Engineer: The target is a DUF5678 domain-containing protein from unclassified Betaproteobacteria, possibly just one domain: MNPAQEAALGRLDASREMFFHEYPNQWIAVNANGTVRAAERFDLLARQPGVDPESFVFAFVRVGARA

The starting nanobody, numbered sequentially, is: QVQLVESGGGLVQAGGSLRLSCAASGNIRNINIMGWYRQTPGSQRELVATIEASGGRYAGNTNYVDSVKGRFTISGDNAKNTVYLQMSSLKPEDTAVYYCNLADLSGEIGIANQYWGQGTQVTVSS

Predicted structure:
């Protein structure tokens, strides 16, 4: 993971609660600038303009039966 | 801890065919997506095709970008942990470095650990 992606991971981790609330059960991509993209499928997310796989961190926001 | 080894690139005339291979090794967990990207100088890597794991191996849904639909086929061989990109009806605009990518959800907290091969050059001459 390169430095830009490490910074993006830090932003993602710092905002976990927001991602669970706003993007339940979606793929998200986050970069170091705080840009967020989302889609229901990985391929739909990865093909979006400007979603550079070398600068974004991808995650699936898994929200199950949380009591 | 995951390594990807690409092969099959080369020089081919327009209308020709090539098959790229990507062998994966290491600890690959339950849910993953494997795919091919390509890159020309001065541009970001762009998605070409994906194959999703179903039941823990490469047998799930396949998806393609519009520019390669009907010409490229992504497939997997679960016994070899290998993914292929069969490229047919090649055009000069398909000239690029092709990268194998694996997004493995076995990382912490739903984050996809991405792995890349070193790339293989495909050159399509007219």
């Amino acid at each position: 993971m390169n430095p830009a992606q490490e910074a993006a991971l830090g932003r993602l981790d710092a905002s976990r609660e927001m991602f669970f609330h706003e993007y339940p059960n979606q793929w998200i991509a986050v970069n170091a600038n705080g840009t967020v993209r989302a889609a229901e499928r990985f391929d739909l997310l990865a093909r979006q303009p400007g979603v550079d796989p070398e600068s974004f961190v991808f995650a699936f926001v898994r929200v199950g039966a949380r009591a | 801890q995951v390594q990807l080894v690409e092969s099959g690139g080369g020089l081919v005339q327009a209308g020709g065919s090539l098959r790229l291979s990507c062998a994966a090794s290491g600890n690959i967990r339950n849910i993953n997506i494997m795919g091919w990207y390509r890159q020309t100088p001065g541009s970001q890597r762009e998605l070409v095709a994906t194959i999703e794991a179903s039941g823990g191996r490469y047998a799930g849904n396949t998806n393609y970008v519009d520019s390669v639909k009907g010409r490229f086929t992504i497939s997997g061989d679960n016994a070899k942990n290998t993914v292929y990109l069969q490229m047919s009806s090649l055009k000069p605009e398909d000239t690029a470095v092709y990268y194998c990518n694996l997004a493995d959800l076995s990382g912490e907290i739903g984050i996809a650990n991405q792995y890349w091969g070193q790339g293989t050059q495909v050159t399509v001459s007219s």

Analyst: All structures and binding outcomes here are computed estimates, not measurements.

Engineer: Would one expect the nanobody's Ile109Met substitution in CDR3 to weaken binding?

Analyst: No, better binding is predicted. Both side chains touch target Arg16, and binder Leu47 gains contact with target Ala46. Flexible methionine may fit more comfortably. This becomes the template, the design that further substitutions build on and are compared with.

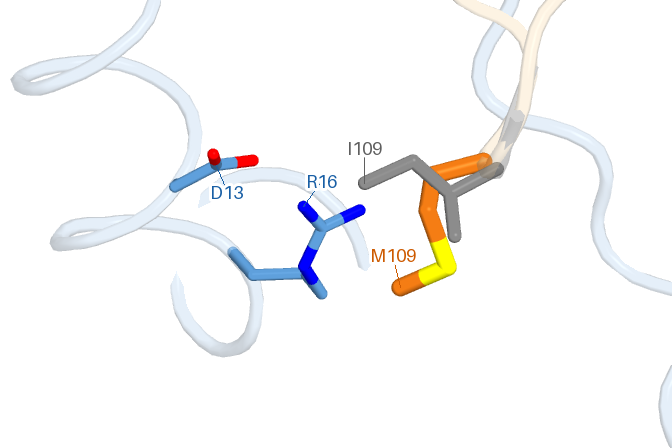
Ile109Met near target Asp13 and Arg16, with the old side chain gray, the new one orange and target residues blue. Here and below, any dashes link polar atoms that lie close in one sampled model; the text follows the consensus of the predictions, so the two can differ.

Engineer: Is the predicted effect of Gly110Leu, next door, positive, negative or null?

Analyst: Strongly negative. Leucine keeps the backbone hydrogen bond to target Phe60 and adds packing against Phe60 and Arg62. Binder Gln44 loses its hydrogen bond to target Val51, but that hardly explains so large a drop. The template stays.

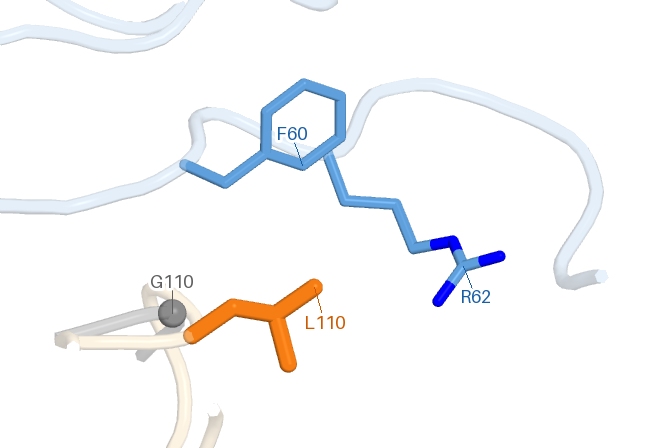
Gly110Leu with target Phe60 and Arg62.

Engineer: What's the predicted outcome of Ile33Gln in CDR1 with Gly110Ser?

Analyst: A large reduction, so neither is kept. Gln33 still meets target Trp27 and Phe42, but Ser110 loses the backbone bond to target Phe60 and the nanobody shifts. Either substitution could be responsible.

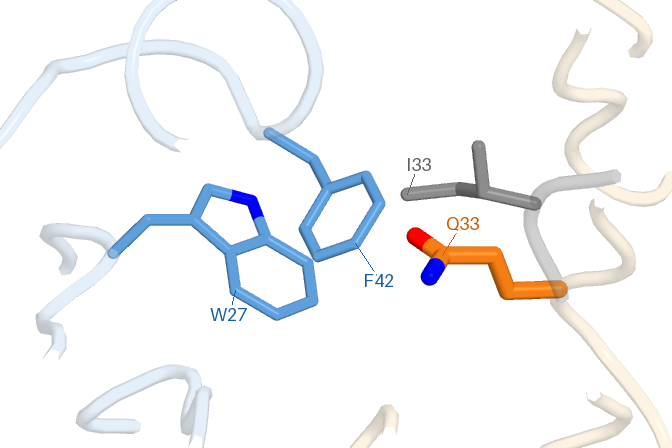
Ile33Gln with target Trp27 and Phe42.

Engineer: Would one expect weaker binding from Gly110Met, Ile111Leu and Ala112Trp together?

Analyst: Yes, much weaker, and no reliable bound arrangement emerges. In the template, this stretch pairs with the target backbone at Phe58 and Phe60, while Ile111 touches target Leu9 and Leu12. The added bulk may disrupt that pairing. All three are dropped.

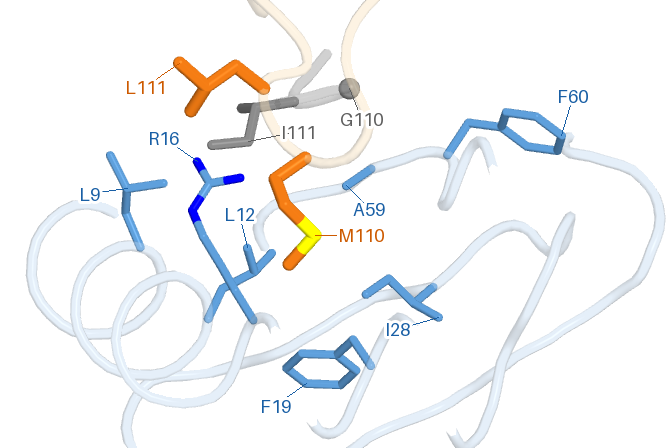
Gly110Met and Ile111Leu near target Leu9, Leu12 and Phe60.

Engineer: What effect does Ile33Val have on predicted affinity?

Analyst: A negative one. Isoleucine spans target Trp27 and Phe42, whereas valine, a carbon shorter, reaches only Phe42. Binder Glu52 also ends up near the like-charged target Asp43. Covering both rings probably matters, and Ile33 stays.

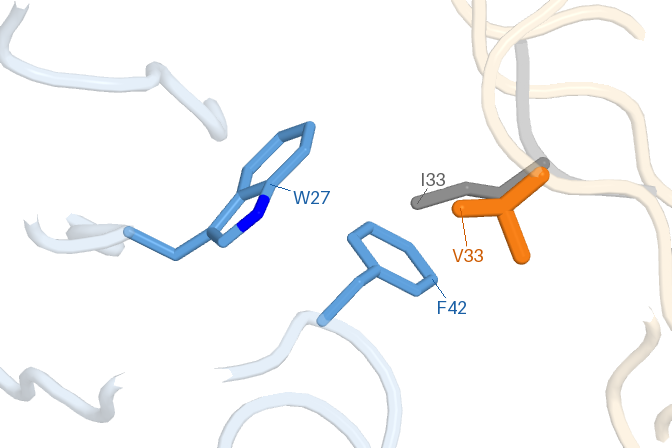
Ile33Val with target Trp27 and Phe42.

Engineer: What's the outcome of Asn30Ser, also in CDR1?

Analyst: No meaningful shift is predicted. Neither residue makes lasting contact with the target, and the template is unchanged.

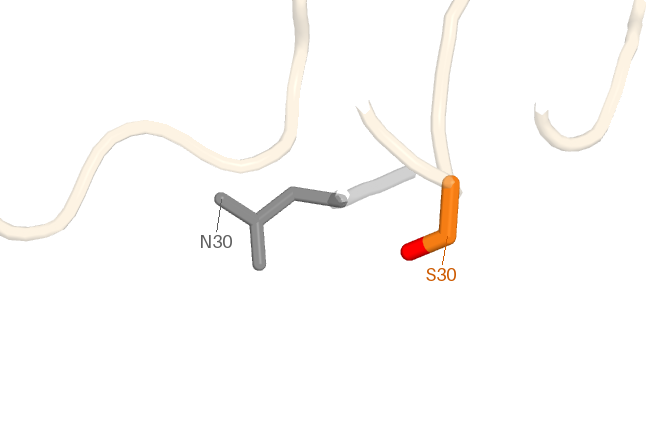
Asn30Ser, with no target residue close enough to draw.

Engineer: Would one expect Leu105Tyr in CDR3 to bind less well?

Analyst: No, comparable binding is expected. Tyrosine keeps leucine's contact with target Trp27, reaches Phe60 and gains a backbone hydrogen bond to Arg62. The extra contacts bring no clear benefit, so Leu105 remains.

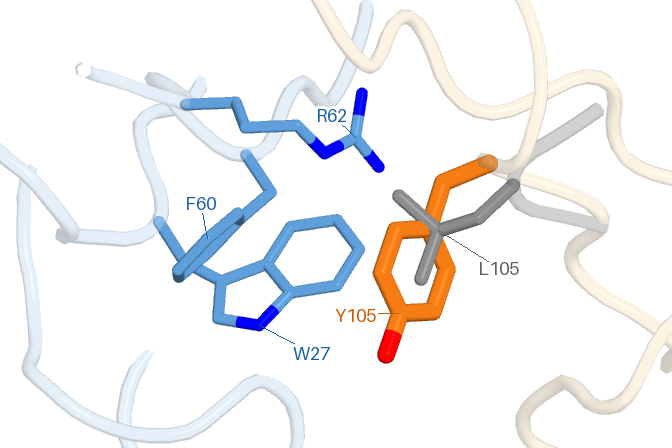
Leu105Tyr with target Trp27, Phe60 and Arg62.

Engineer: Is the predicted effect of Ala112Leu with Gln114Met positive, negative or null?

Analyst: Null. Leu112 keeps the backbone bond to target Phe58 and extends to Phe42. Met114 lies against both rings, where glutamine only grazed the target. Binder Ala103 loses its contact with Phe42, so the packing may simply be redistributed. Neither is kept.

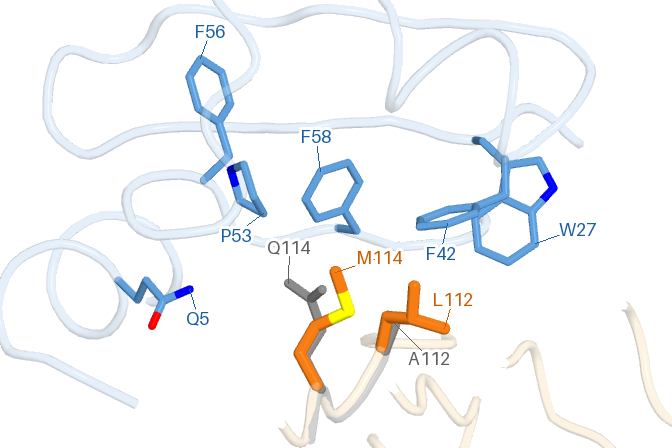
Ala112Leu and Gln114Met near target Trp27, Phe42 and Phe58.

Engineer: What's the outcome of Ala103Ser with Ile111Tyr, both in CDR3?

Analyst: A large predicted reduction. Serine largely loses alanine's contact with target Phe42. Tyrosine retains target Leu9 and Leu12, touches Ala59 and hydrogen bonds to Asp13. A hydroxyl beside Phe42 or a bulky ring against the target helix could be costly. Both are dropped.

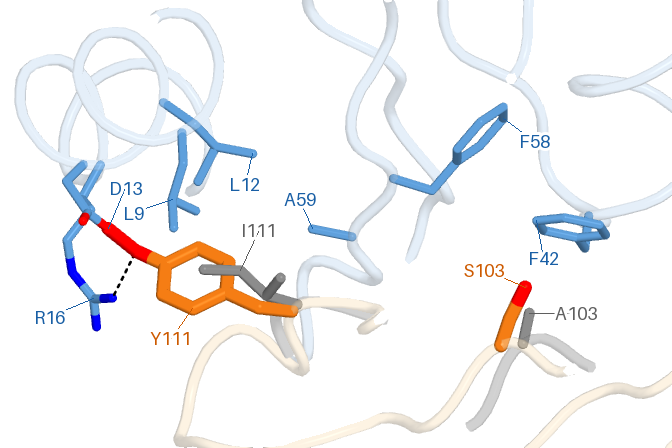
Ala103Ser and Ile111Tyr near target Leu9, Leu12, Asp13 and Phe42.

Engineer: Would one expect Ala103Leu with Gln114Pro to bind less well?

Analyst: No, better binding is predicted. Leu103 offers target Phe42 a larger nonpolar surface, and binder Thr50 also contacts that ring. Pro114 trades glutamine's glancing contacts for target Met1 and may stiffen the loop. The credit can't be divided, and both enter the template.

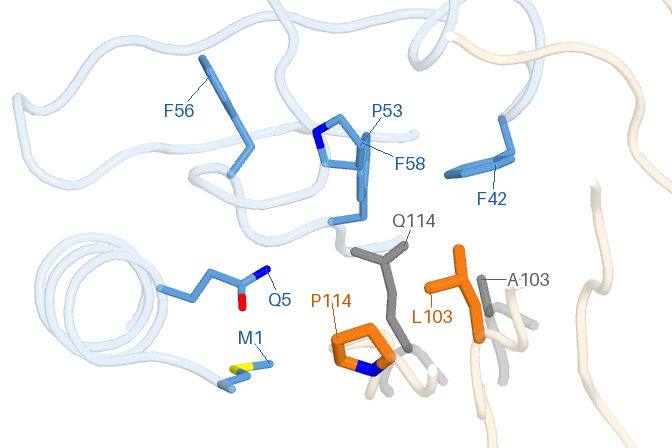
Ala103Leu and Gln114Pro near target Met1, Phe42 and Phe58.

Engineer: What effect does Ala112Ser have?

Analyst: A negative one on predicted affinity. Serine keeps the backbone pairing with target Phe58 and adds a hydrogen bond to that backbone, but loses alanine's packing there. Burying a hydroxyl probably costs more than the bond returns. Ala112 stays.

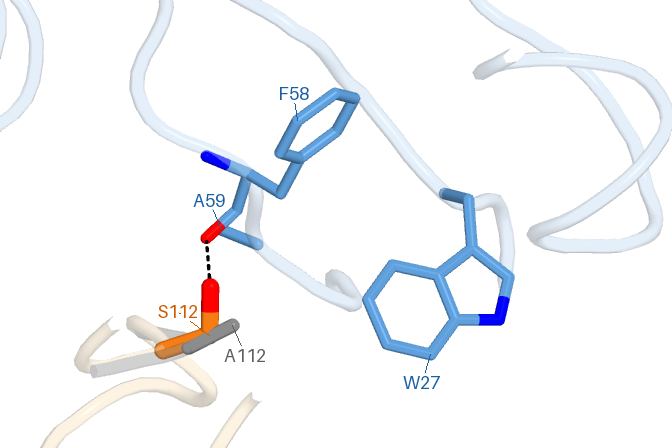
Ala112Ser with target Trp27, Phe58 and Ala59.

Engineer: What's the outcome of Ser54Val in CDR2, combined with Gly110Leu and Asn113Arg?

Analyst: A predicted improvement, and all three join the template. Binder position 54 makes no lasting contact, and 113 only brushes target Met1, before and after. Leu110 keeps the backbone bond and lies against target Phe60 and Arg62. Binder Gly107 gains a backbone bond to Arg62, Glu108 meets target Phe20, and Met109 trades target Arg16 for Leu12, which Ile111 leaves. Gly110Leu fared badly alone on an earlier template, so its effect seems to depend on context.

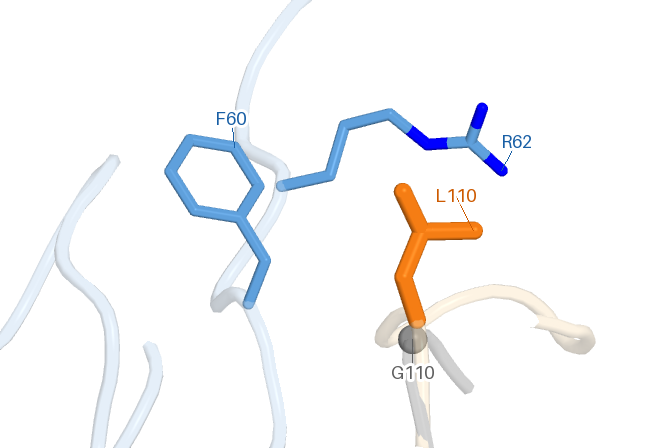
Gly110Leu with target Phe60 and Arg62.

Engineer: Would one expect Ile111Val to weaken binding?

Analyst: No, comparable binding is expected. Valine only skims target Leu9, which isoleucine rests against, so that contact seems dispensable here. The template keeps Ile111.

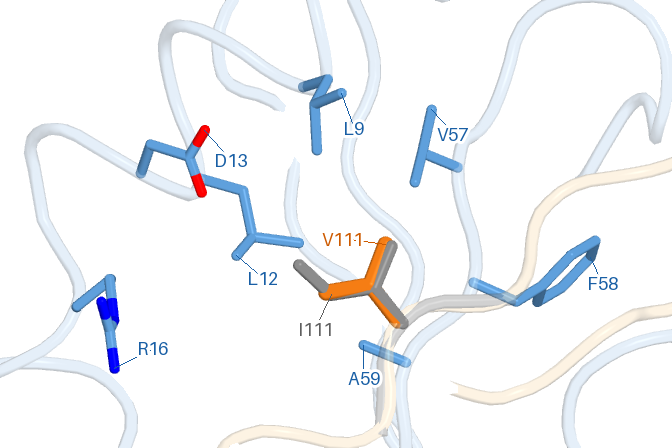
Ile111Val near target Leu9, Leu12 and Val57.

Engineer: Is the predicted effect of Ile111Leu with Pro114Ile positive, negative or null?

Analyst: Strongly negative. Leu111 still touches target Leu9, Ile114 contacts target Phe58 instead of Met1, and binder Gly107 loses its bond to target Arg62. Losing either the strand-favoring beta branch at 111 or proline's rigidity might unsettle the loop. Neither is kept.

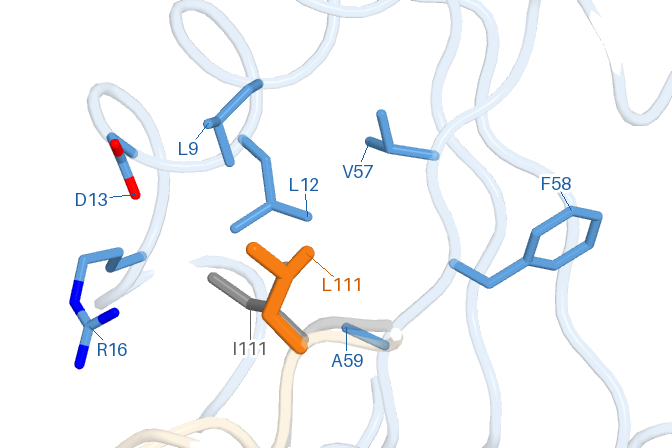
Ile111Leu near target Leu9, Leu12 and Val57.

Engineer: What's the outcome of Leu110Pro?

Analyst: A predicted reduction. A backbone bond to target Phe60 survives, but proline sits against Ala59 rather than Phe60 and Arg62. Binder residues 107 to 109 lose contacts with target Arg62, Phe20 and Leu12, suggesting that proline redirects the loop. Leu110 stays.

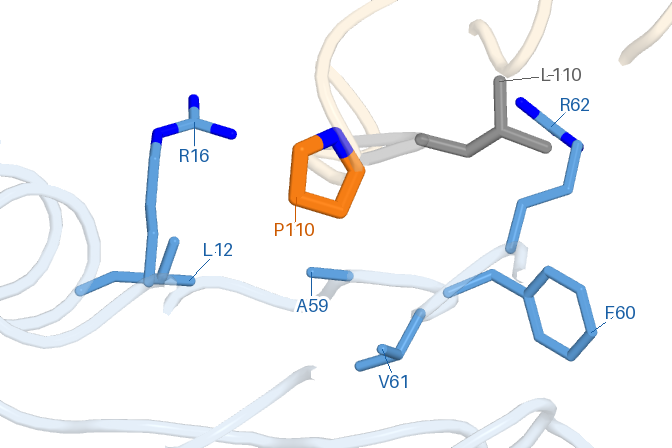
Leu110Pro with target Ala59, Phe60 and Arg62.

Engineer: Would one expect weaker binding from Gly107Leu, Ala112Arg and Arg113Lys?

Analyst: Yes, far weaker, with no dependable placement on the target. The template's Gly107 bonds to target Arg62 and Ala112 to Phe58, while Arg113 hardly participates. Losing glycine's flexibility or placing a charge against Phe58 could each do harm. All are dropped.

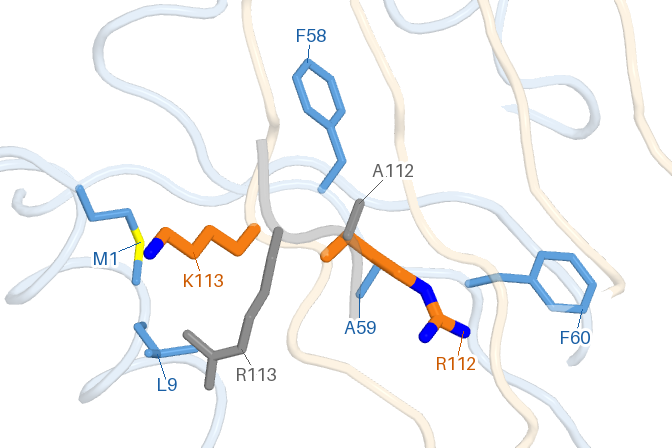
Ala112Arg and Arg113Lys near target Met1, Phe58 and Phe60.

Engineer: What effect does Glu108Leu have on predicted affinity?

Analyst: Essentially none. Leucine gives up the salt bridge to target Arg16 and the contact with Phe20, and merely grazes Arg62. Those interactions apparently add little net benefit. Glu108 remains.

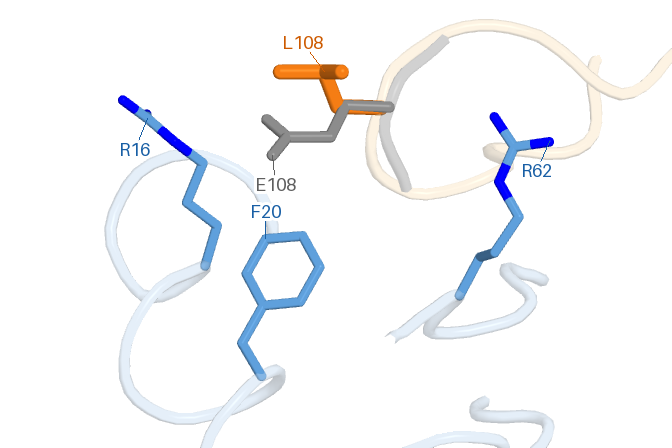
Glu108Leu with target Arg16, Phe20 and Arg62.

Engineer: Which design comes out best?

Analyst: The one carrying Ser54Val, Ala103Leu, Ile109Met, Gly110Leu, Asn113Arg and Gln114Pro, predicted to bind far better than the start: QVQLVESGGGLVQAGGSLRLSCAASGNIRNINIMGWYRQTPGSQRELVATIEAVGGRYAGNTNYVDSVKGRFTISGDNAKNTVYLQMSSLKPEDTAVYYCNLLDLSGEMLIARPYWGQGTQVTVSS

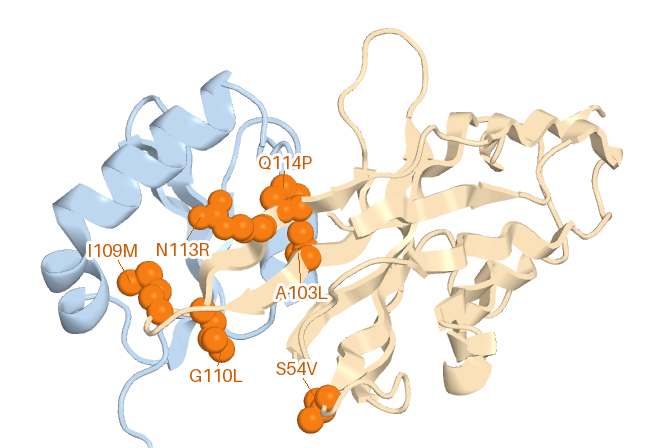
The final complex, with the target pale blue, the binder pale orange and side chains that differ from the start as orange spheres.

Engineer: What does this target want from a binder?

Analyst: The predictions favor a CDR3 that pairs its backbone with target Phe58 and Phe60 through binder positions 112 and 110, surrounded by nonpolar side chains. Ile33, Leu103 and Leu105 cover target Trp27 and Phe42, while Met109 reaches target Leu12, Phe20, Ala59 and Val61. Position 111 suits isoleucine or valine, and 112 suits alanine, with leucine tolerated alongside Met114. Leu110 and Pro114 are favored in the combinations where they arrived.

The framework contributes too, though no step varies it: Tyr37 and Trp116 meet target Pro53, and Arg45 and Asp66 form salt bridges with target Glu54 and Arg47.

The predictions disfavor valine at binder position 33, proline at 110 and serine at 112. Tyrosine or leucine at 111 and tryptophan or arginine at 112 are suspect, though only seen in combinations. Extra contacts alone do not reliably improve predicted binding.